The target is a DUF5133 domain-containing protein from Streptantibioticus silvisoli.

Target sequence: MLQPRPTILRGLVQRFEDRRAAYSATGTAETRQQMNDAAYTLCVTTGTRDIDTALMIARRLISLTPAPTPTAEPEPDPTPA

Starting antibody Fv, with the heavy and light chains each numbered sequentially: VH: EVQLVESGGGVVQPGRSLRLSCAASEFTFSSHIMHWVRQAPGKGLEWVALISYDGSNQYYADSVKGRFTISRDNSKNTLYLQMNSLRAEDTAVYYCARDHVDLYIGEEQKEVWGQGTTVTVSS VL: EIVMTQSPAFMSATPGDKVNISCKASQDVSKYVNWYQQKPGEAAIFIIQEASKRVPGISPRFSGSGYGTDFTLTINNIESEDAAYYFCLQESKSPRTFGGGTKVEIK

Predicted starting complex, target first:
């Protein structure tokens, strides 16, 4: 069973939030459809049936995976003399 | 269960004002576009006004523009309609409504209407 | 505002008939027309979304078609329980606007 990567989840959450803002700003069916499509993708990706649960799970998974830290230094190169 | 409860209707004379309220519960009110719809006795439906989720944008039917103001208080989960310069043709049942969205796999989040509040404008 | 013109305003049908209700927009509204049914004394119910998508739970006797400015609601094998007012609504542009309604009676 594969879990979605945090970078994918961050992108999906941002896309949903952007589309929701566009729907709120215009109140049109086209922007509503775009918001619904983004919500559907997030629900499928998180294995959930509603956007509230999808957002909760996505945000939790993002928070459990810390931002990448420099944990591996490049192998030191021999310096030519 | 999602609930919308309108109040503030009544009988008023032409030229007077009324303020309608709609109390929302059992959903995240601040996340939804809200609107008012009215239906005059024996007549069809008329969309009246819509407000964005943060209150920053409002749209009105031409029949009420300049006389009605839609507003919301997200801290109180309440939608409002201020109706000024009322006319006989404003007589109707006024419904508070949450806009239809399809935010769930295999489900639609229902368009939710309140029970309505009656406004009668007569001399 | 976009004007939505429904026709006919009134019609009478016999059980088993196929009934068409027209809705014409004054401007292009793409596919963004909904249909509602309102039975006497009841709240309106949502039956067709985006011109042709039947709302879950609505009888397959109802169908919709159209794009742009001309839209049709079709009721196949009409039944006595279908006697109602039917309204179209455009949601393509703000403000949203309803058609004037079509009253359908069953003989």
């Amino acid at each position: 069973m594969l879990q979605p990567r945090p970078t994918i989840l961050r992108g999906l959450v941002q896309r949903f939030e952007d589309r929701r803002a566009a729907y709120s700003a215009t109140g049109t069916a086209e922007t509503r459809q775009q918001m619904n499509d983004a919500a559907y993708t997030l629900c499928v990706t998180t294995g959930t049936r509603d956007i509230d649960t999808a957002l909760m799970i996505a945000r939790r998974l993002i928070s459990l995976t810390p931002a990448p830290t420099p944990t591996a230094e490049p192998e030191p190169d021999p310096t030519p003399a | 269960e999602v609930q919308l409860v309108e109040s503030g209707g009544g009988v008023v004379q032409p030229g007077r004002s009324l303020r309608l309220s709609c109390a929302a519960s059992e959903f995240t009110f601040s996340s939804h576009i809200m609107h008012w719809v009215r239906q005059a006795p024996g007549k069809g439906l008329e969309w009246v006004a819509l407000i964005s989720y943060d209150g920053s944008n409002q749209y009105y039917a031409d029949s009420v523009k300049g006389r009605f103001t839609i507003s919301r208080d997200n801290s109180k989960n309440t939608l409002y309609l201020q109706m000024n310069s009322l006319r006989a043709e404003d007589t109707a049942v006024y419904y508070c409504a949450r806009d239809h969205v399809d935010l769930y796999i295999g489900e639609e989040q229902k368009e939710v209407w309140g029970q309505g509040t009656t406004v009668t404008v007569s001399s | 505002e976009i004007v939505m013109t429904q026709s006919p305003a009134f019609m009478s049908a016999t059980p088993g008939d196929k009934v068409n209700i027209s809705c014409k927009a004054s401007q292009d509204v793409s596919k963004y027309v909904n249909w509602y049914q309102q039975k006497p004394g009841e709240a309106a119910i949502f039956i067709i979304q985006e011109a042709s998508k039947r709302v879950p739970g609505i009888s397959p006797r109802f169908s919709g078609s159209g794009y742009g400015t001309d839209f049709t609601l079709t009721i196949n094998n009409i039944e006595s329980e279908d006697a109602a007012y039917y309204f179209c609504l455009q949601e393509s542009k703000s403000p949203r606007t309803f058609g004037g309604g079509t009253k359908v009676e069953i003989k």

Every structure and outcome here comes from a structure prediction model, and none has been tested experimentally.

## Mutant 1

With heavy I33->F/light S92->E/light R96->E, predicted binding is weaker than for the starting design, which remains the template, the best design so far. In the template, heavy I33 rests against target Y23 and S24, light S92 grazes target T28, and light R96 hydrogen-bonds to the backbone of target G27. Reversing the charge of light R96 might seem helpful, since it lies near the positive target R32, but glutamate cannot donate that hydrogen bond. The mutant has no reliable pose, so the cause is uncertain.

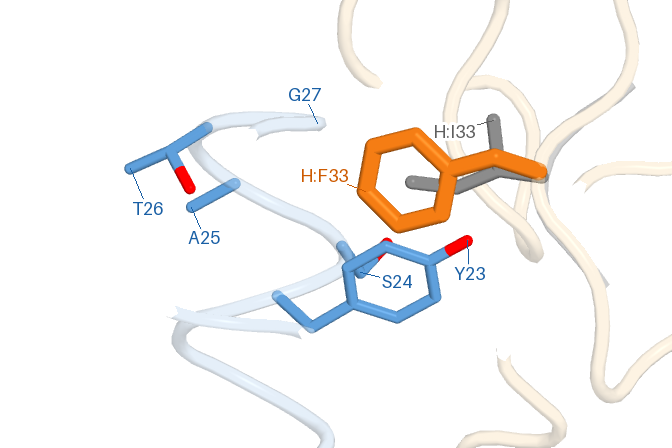
Heavy I33->F is overlaid on the template's pose near target Y23, S24 and G27, with the old side chain gray, the new one orange and target residues blue. In every panel, a dashed line is a polar contact in that particular model; the description keeps to bonds found in a majority of the models.

## Mutant 2

Heavy S30->D/Y104->H leaves predicted binding about the same, and the template stays. Heavy S30 has no steady contact, and aspartate only brushes target R20. At heavy 104 in CDR-H3, tyrosine lies against target I51, whereas histidine lies against target D50. This position appears to tolerate a change of partner.

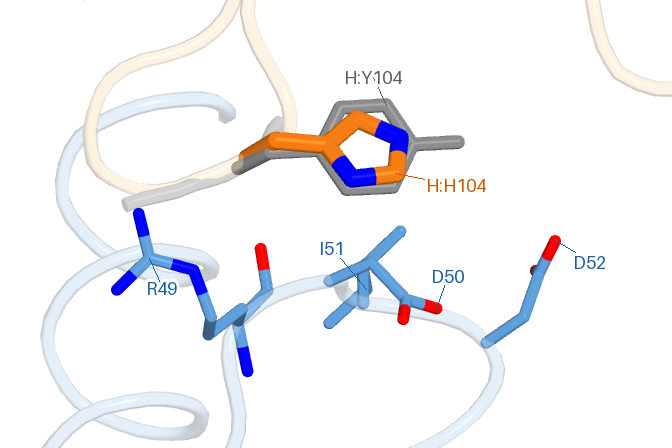
Heavy Y104->H is shown beside target D50 and I51.

## Mutant 3

Heavy H100->Y/D102->N/Y104->K is predicted to boost binding and becomes the template. All three swaps lie in CDR-H3. Heavy H100 only skims target Y23 and R32, but tyrosine settles against R32. Heavy N102 turns a faint contact with target N36 into close packing and a backbone hydrogen bond. Heavy K104 moves from target I51 to D50, whose negative charge may suit lysine. Light K31 also gains a hydrogen bond to target Q33. The swaps arrive together, so none can claim the gain alone.

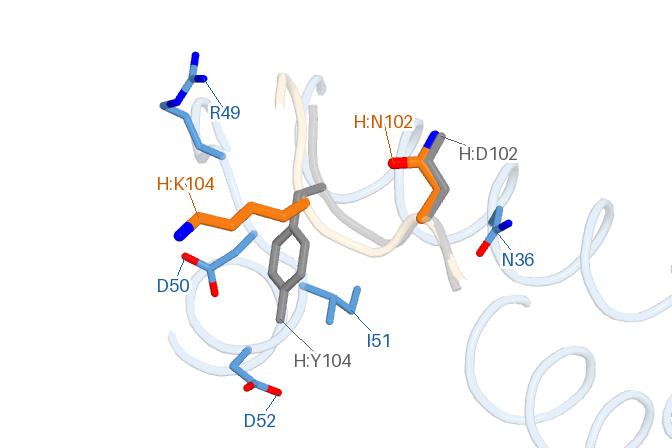
Heavy D102->N/Y104->K is shown with target N36, D50 and I51.

## Mutant 4

The modelled interface deteriorates sharply with light Y32->K/S92->N, and the template is kept. Light Y32, in CDR-L1, covers target A29 and E30 and hydrogen-bonds to Q33, while light S92 hardly reaches the target. Lysine could in principle pair with target E30, but it lacks a ring's broad surface. That loss is a plausible cause, though no dependable pose emerges to support it.

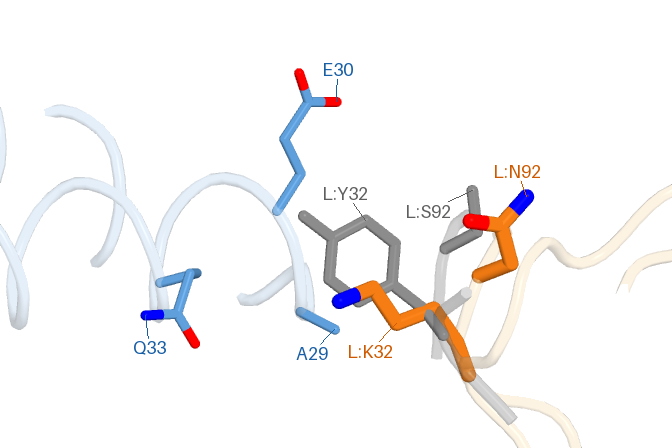
Light Y32->K/S92->N is shown near target A29, E30 and Q33.

## Mutant 5

Heavy D99->E/light S92->N is predicted to diminish binding and is dropped. Glutamate preserves the aspartate's hydrogen bond to target Y23 and salt bridge with target R32, and light N92 remains peripheral. The changes lie elsewhere: heavy Y53 loses packing with target S24, heavy V101 with target Y23, and heavy N102 loses its backbone bond to target N36. Heavy N57 and Y59 gain contacts with target S24. The longer acid may keep its partners by displacing its neighbors.

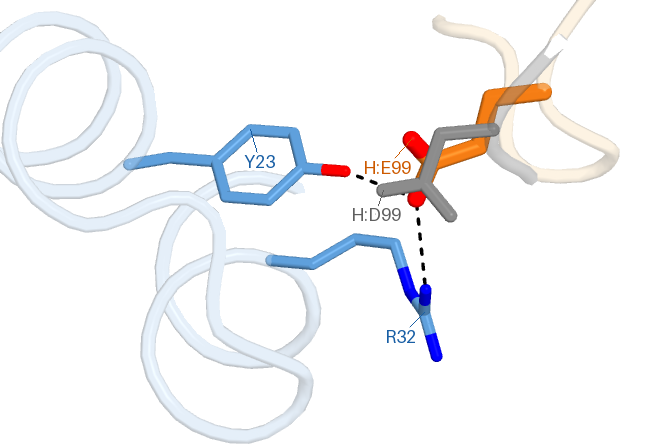
Heavy D99->E is shown with target Y23 and R32.

## Mutant 6

Predicted binding is much weaker for heavy I105->P/light E91->D, so the template stands. Heavy I105 nestles against target Y40, C43 and R49 and bonds to R49 backbone to backbone. Light E91 forms a backbone bond with target A29 and a salt bridge with target R32. Aspartate keeps the charge, whereas proline removes a backbone NH and constrains the loop. Proline is thus the likelier culprit, although the mutant cannot be placed on the target with confidence.

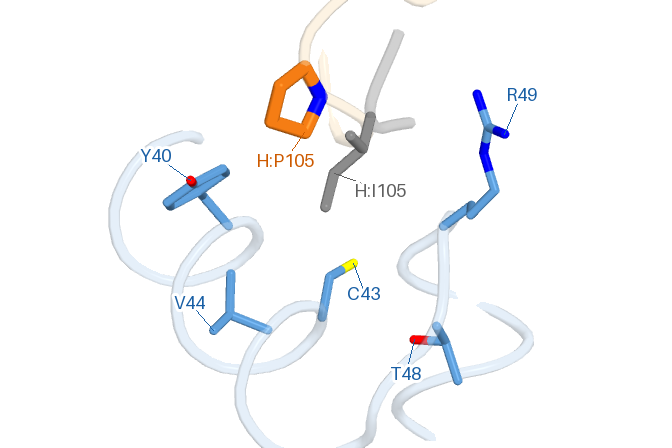
Heavy I105->P is shown beside target Y40, C43 and R49.

## Mutant 7

The modelled interface improves with light S94->N, which is carried forward. In the template, this CDR-L3 serine only grazes target T26 and T28. Asparagine hydrogen-bonds to the backbone of T26, recovering a bond that serine makes in the starting design. This lone swap earns the credit, probably because the longer amide reaches the backbone more readily.

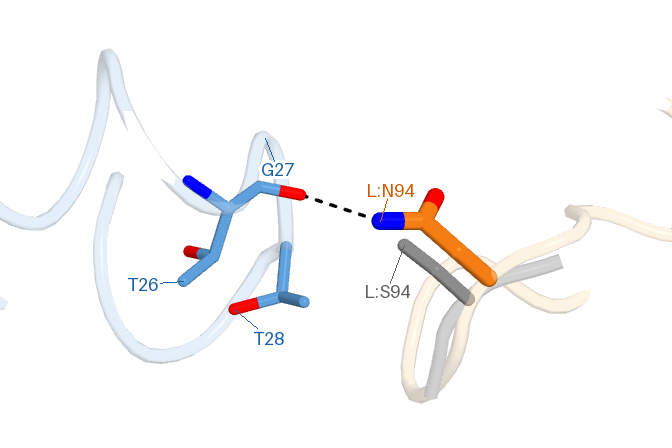
Light S94->N is shown beside target T26, G27 and T28.

## Mutant 8

Heavy Y53->L/heavy V101->W/light S92->L gives weaker predicted binding and is set aside. Heavy Y53, in CDR-H2, spans target R20, Y23 and S24, but leucine holds only S24, adding a backbone hydrogen bond. Heavy W101 keeps the valine's contact with target M35 but trades Y23 for F16. Light L92 stays marginal, and heavy I33 gains target G27. Both heavy swaps give up packing around target Y23, which may outweigh the gains.

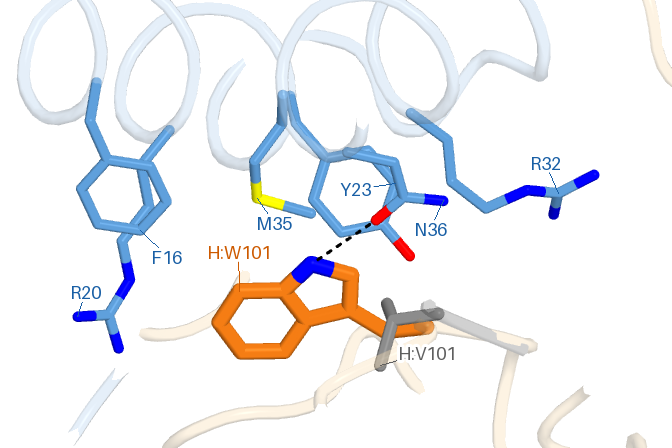
Heavy V101->W is shown among target F16, Y23 and M35.

## Mutant 9

For heavy I33->T/Y53->L/L103->F, predicted binding is essentially unchanged, as is the template. Heavy T33 gives up packing with target S24 but hydrogen-bonds to Y23. Heavy L53 now retains target R20, Y23 and S24, so its losses in mutant 8 seem to depend on the accompanying swaps. Heavy F103 keeps the leucine's contacts with target M35 and I51 and extends to F16 and A39. This hydrophobic patch has room for a ring, yet the extra contacts bring no net gain.

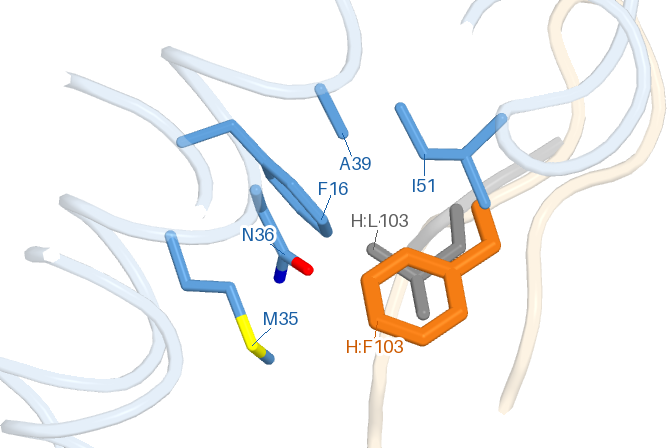
Heavy L103->F is shown with target F16, M35, A39 and I51.

## Mutant 10

Heavy S30->R makes no real difference to predicted binding and is not kept. Serine brushes target R20, and arginine finds no steady partner. With aspartate also tolerated in mutant 2, this CDR-H1 position appears to lie outside the working interface.

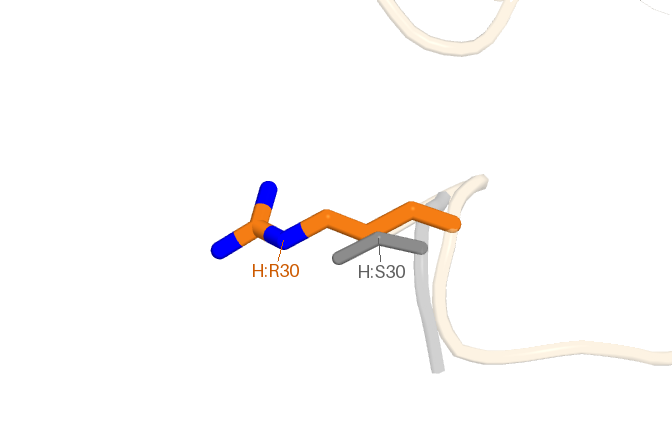
Heavy S30->R is shown with no target residue close enough to draw.

## Mutant 11

The modelled interface deteriorates with heavy K104->N/light E91->A, leaving the template in place. Heavy N104 still meets target D50 and gains a hydrogen bond to the backbone of target I51, but heavy L103 loses its own backbone bond there. Light A91 keeps the backbone bond to target A29 but cannot form a salt bridge with target R32. Removing either charge could contribute.

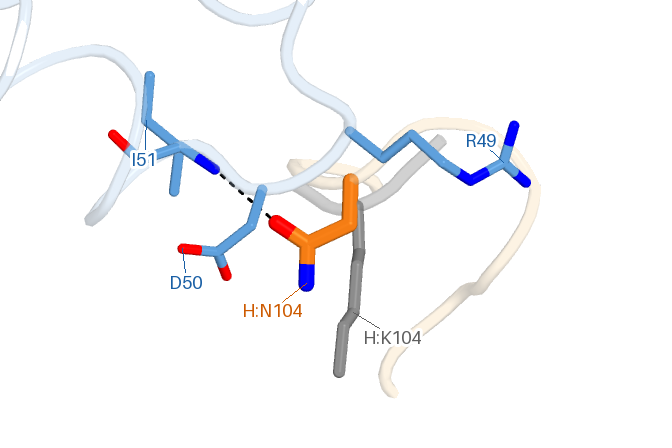
Heavy K104->N is shown beside target D50 and I51.

## Mutant 12

Heavy I33->W/heavy V101->E/light E91->L is predicted to diminish binding greatly and is discarded. Heavy E101 abandons the valine's packing with target Y23 and M35 and only skims R32 and N36. Light L91 rests against target A29 but forfeits the salt bridge to R32. Heavy W33 extends to target G27, while heavy L50, Y53 and N57 lose contacts with target G27, S24 and A25, respectively, suggesting crowding. Small gains by heavy L103 and light N94 do not compensate.

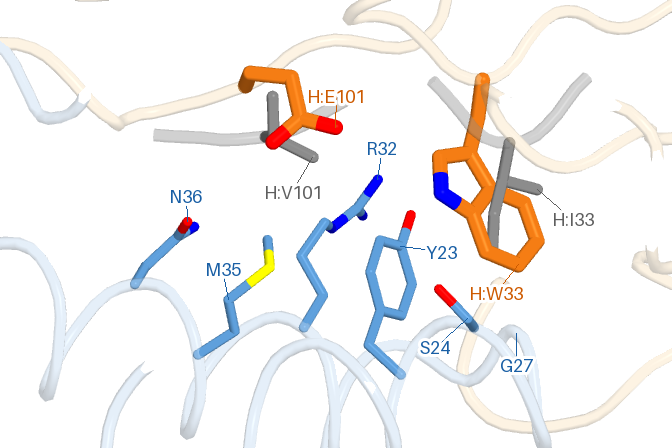
Heavy I33->W/V101->E is shown with target Y23, S24, G27 and M35.

## Mutant 13

Predicted binding is stronger with heavy Y53->F/light Y32->W, the new template. Heavy F53 still covers target R20, Y23 and S24 and adds a backbone hydrogen bond to S24, so the hydroxyl seems dispensable. Light W32 keeps target A29 and E30 and replaces the hydrogen bond to Q33 with packing. Both sites appear to suit a broad aromatic face, though their contributions cannot be separated.

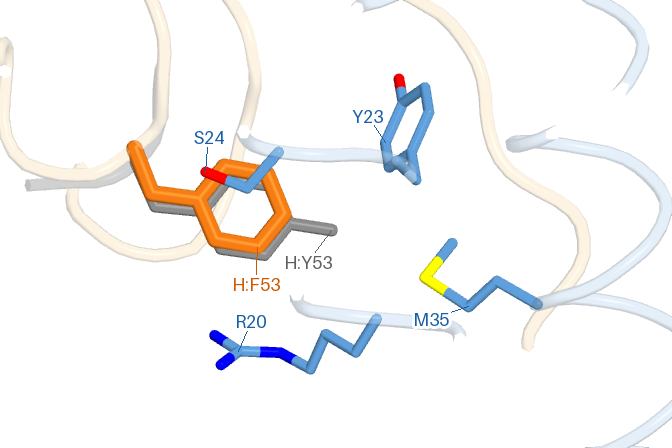
Heavy Y53->F is shown against target R20, Y23 and S24.

## Mutant 14

Heavy F53->A/Y100->F makes predicted binding far weaker, and the template is retained. Alanine leaves only a slight contact with target S24 where the ring spanned R20 to S24. Heavy F100 still lies against target R32 but lacks the tyrosine's hydrogen bond to it. Heavy L50 also loses target G27, while light E91 gains packing with target A29. The missing ring and the missing hydroxyl may both matter.

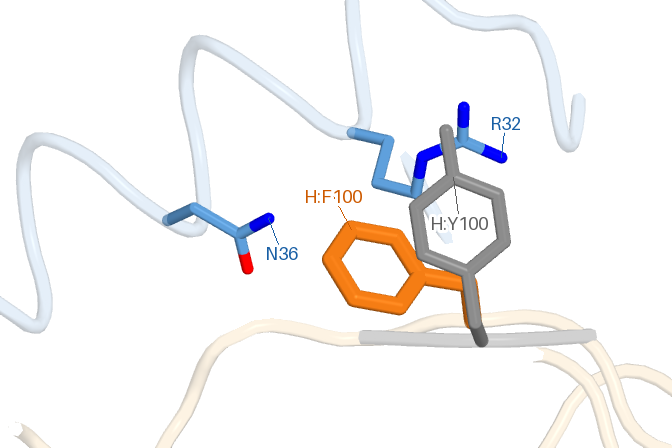
Heavy Y100->F is shown near target R32 and N36.

## Mutant 15

With heavy E108->P/light E91->D, the modelled interface improves, and both swaps are kept. Light D91 preserves the backbone bond to target A29 and the salt bridge with target R32, reinforcing the suspicion of heavy P105 in mutant 6. Heavy 108 has no steady target contact before or after, and the only gain is heavy I33 against target G27. The contacts do little to explain the result, though proline may stiffen CDR-H3 helpfully.

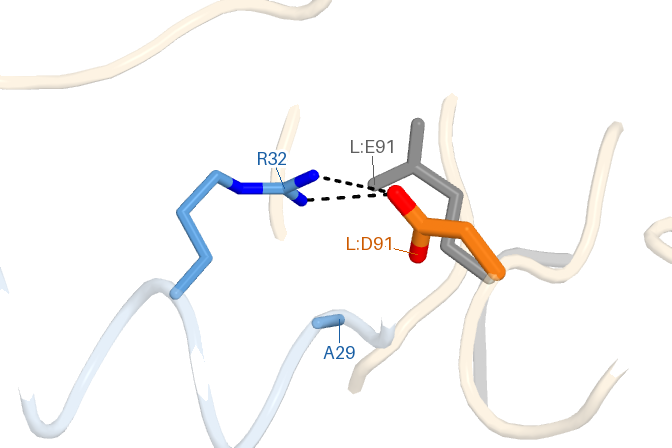
Light E91->D is shown with target A29 and R32.

## What the target wants

Mutant 15 is the best design overall, with a confidently modelled interface and far stronger predicted binding than the start. It carries heavy Y53->F/H100->Y/D102->N/Y104->K/E108->P and light Y32->W/E91->D/S94->N.

Final sequence: VH: EVQLVESGGGVVQPGRSLRLSCAASEFTFSSHIMHWVRQAPGKGLEWVALISFDGSNQYYADSVKGRFTISRDNSKNTLYLQMNSLRAEDTAVYYCARDYVNLKIGEPQKEVWGQGTTVTVSS VL: EIVMTQSPAFMSATPGDKVNISCKASQDVSKWVNWYQQKPGEAAIFIIQEASKRVPGISPRFSGSGYGTDFTLTINNIESEDAAYYFCLQDSKNPRTFGGGTKVEIK

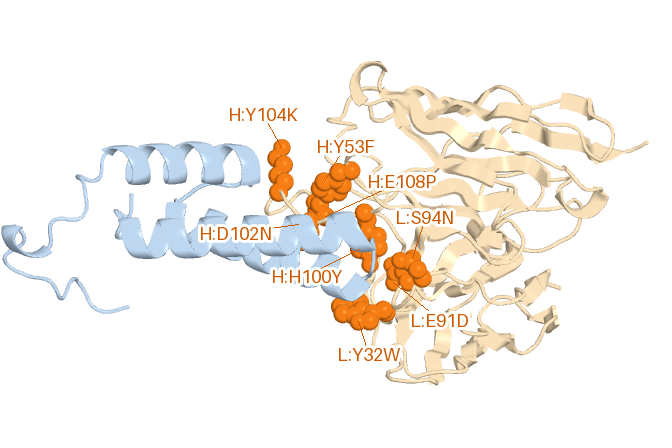
The final complex is shown with the target pale blue, the binder pale orange and side chains that differ from the start as orange spheres.

The predictions favor surrounding target R32 with acids at heavy 99 and light 91, aspartate at both in the best design, and tyrosine at heavy 100. They favor aromatic rings at heavy 53, over target R20 to S24, and at light 32, over target A29, E30 and Q33. Heavy V101, L103 and I105 supply hydrophobic packing from target Y23 and M35 to Y40, C43 and I51, with heavy 103 and 105 also bonding to the target backbone. Light N94 and R96 hydrogen-bond to the backbone of target T26 and G27, while heavy N102 and K104 meet target N36 and D50.

Most unfavorable swaps come in groups, so the cautions are inferences. The predictions argue against proline at heavy 105, bulky rings at heavy 33, tryptophan or glutamate at heavy 101, alanine at heavy 53, lysine at light 32, and removing the acid at light 91. Heavy 30 and light 92 contribute little direct contact.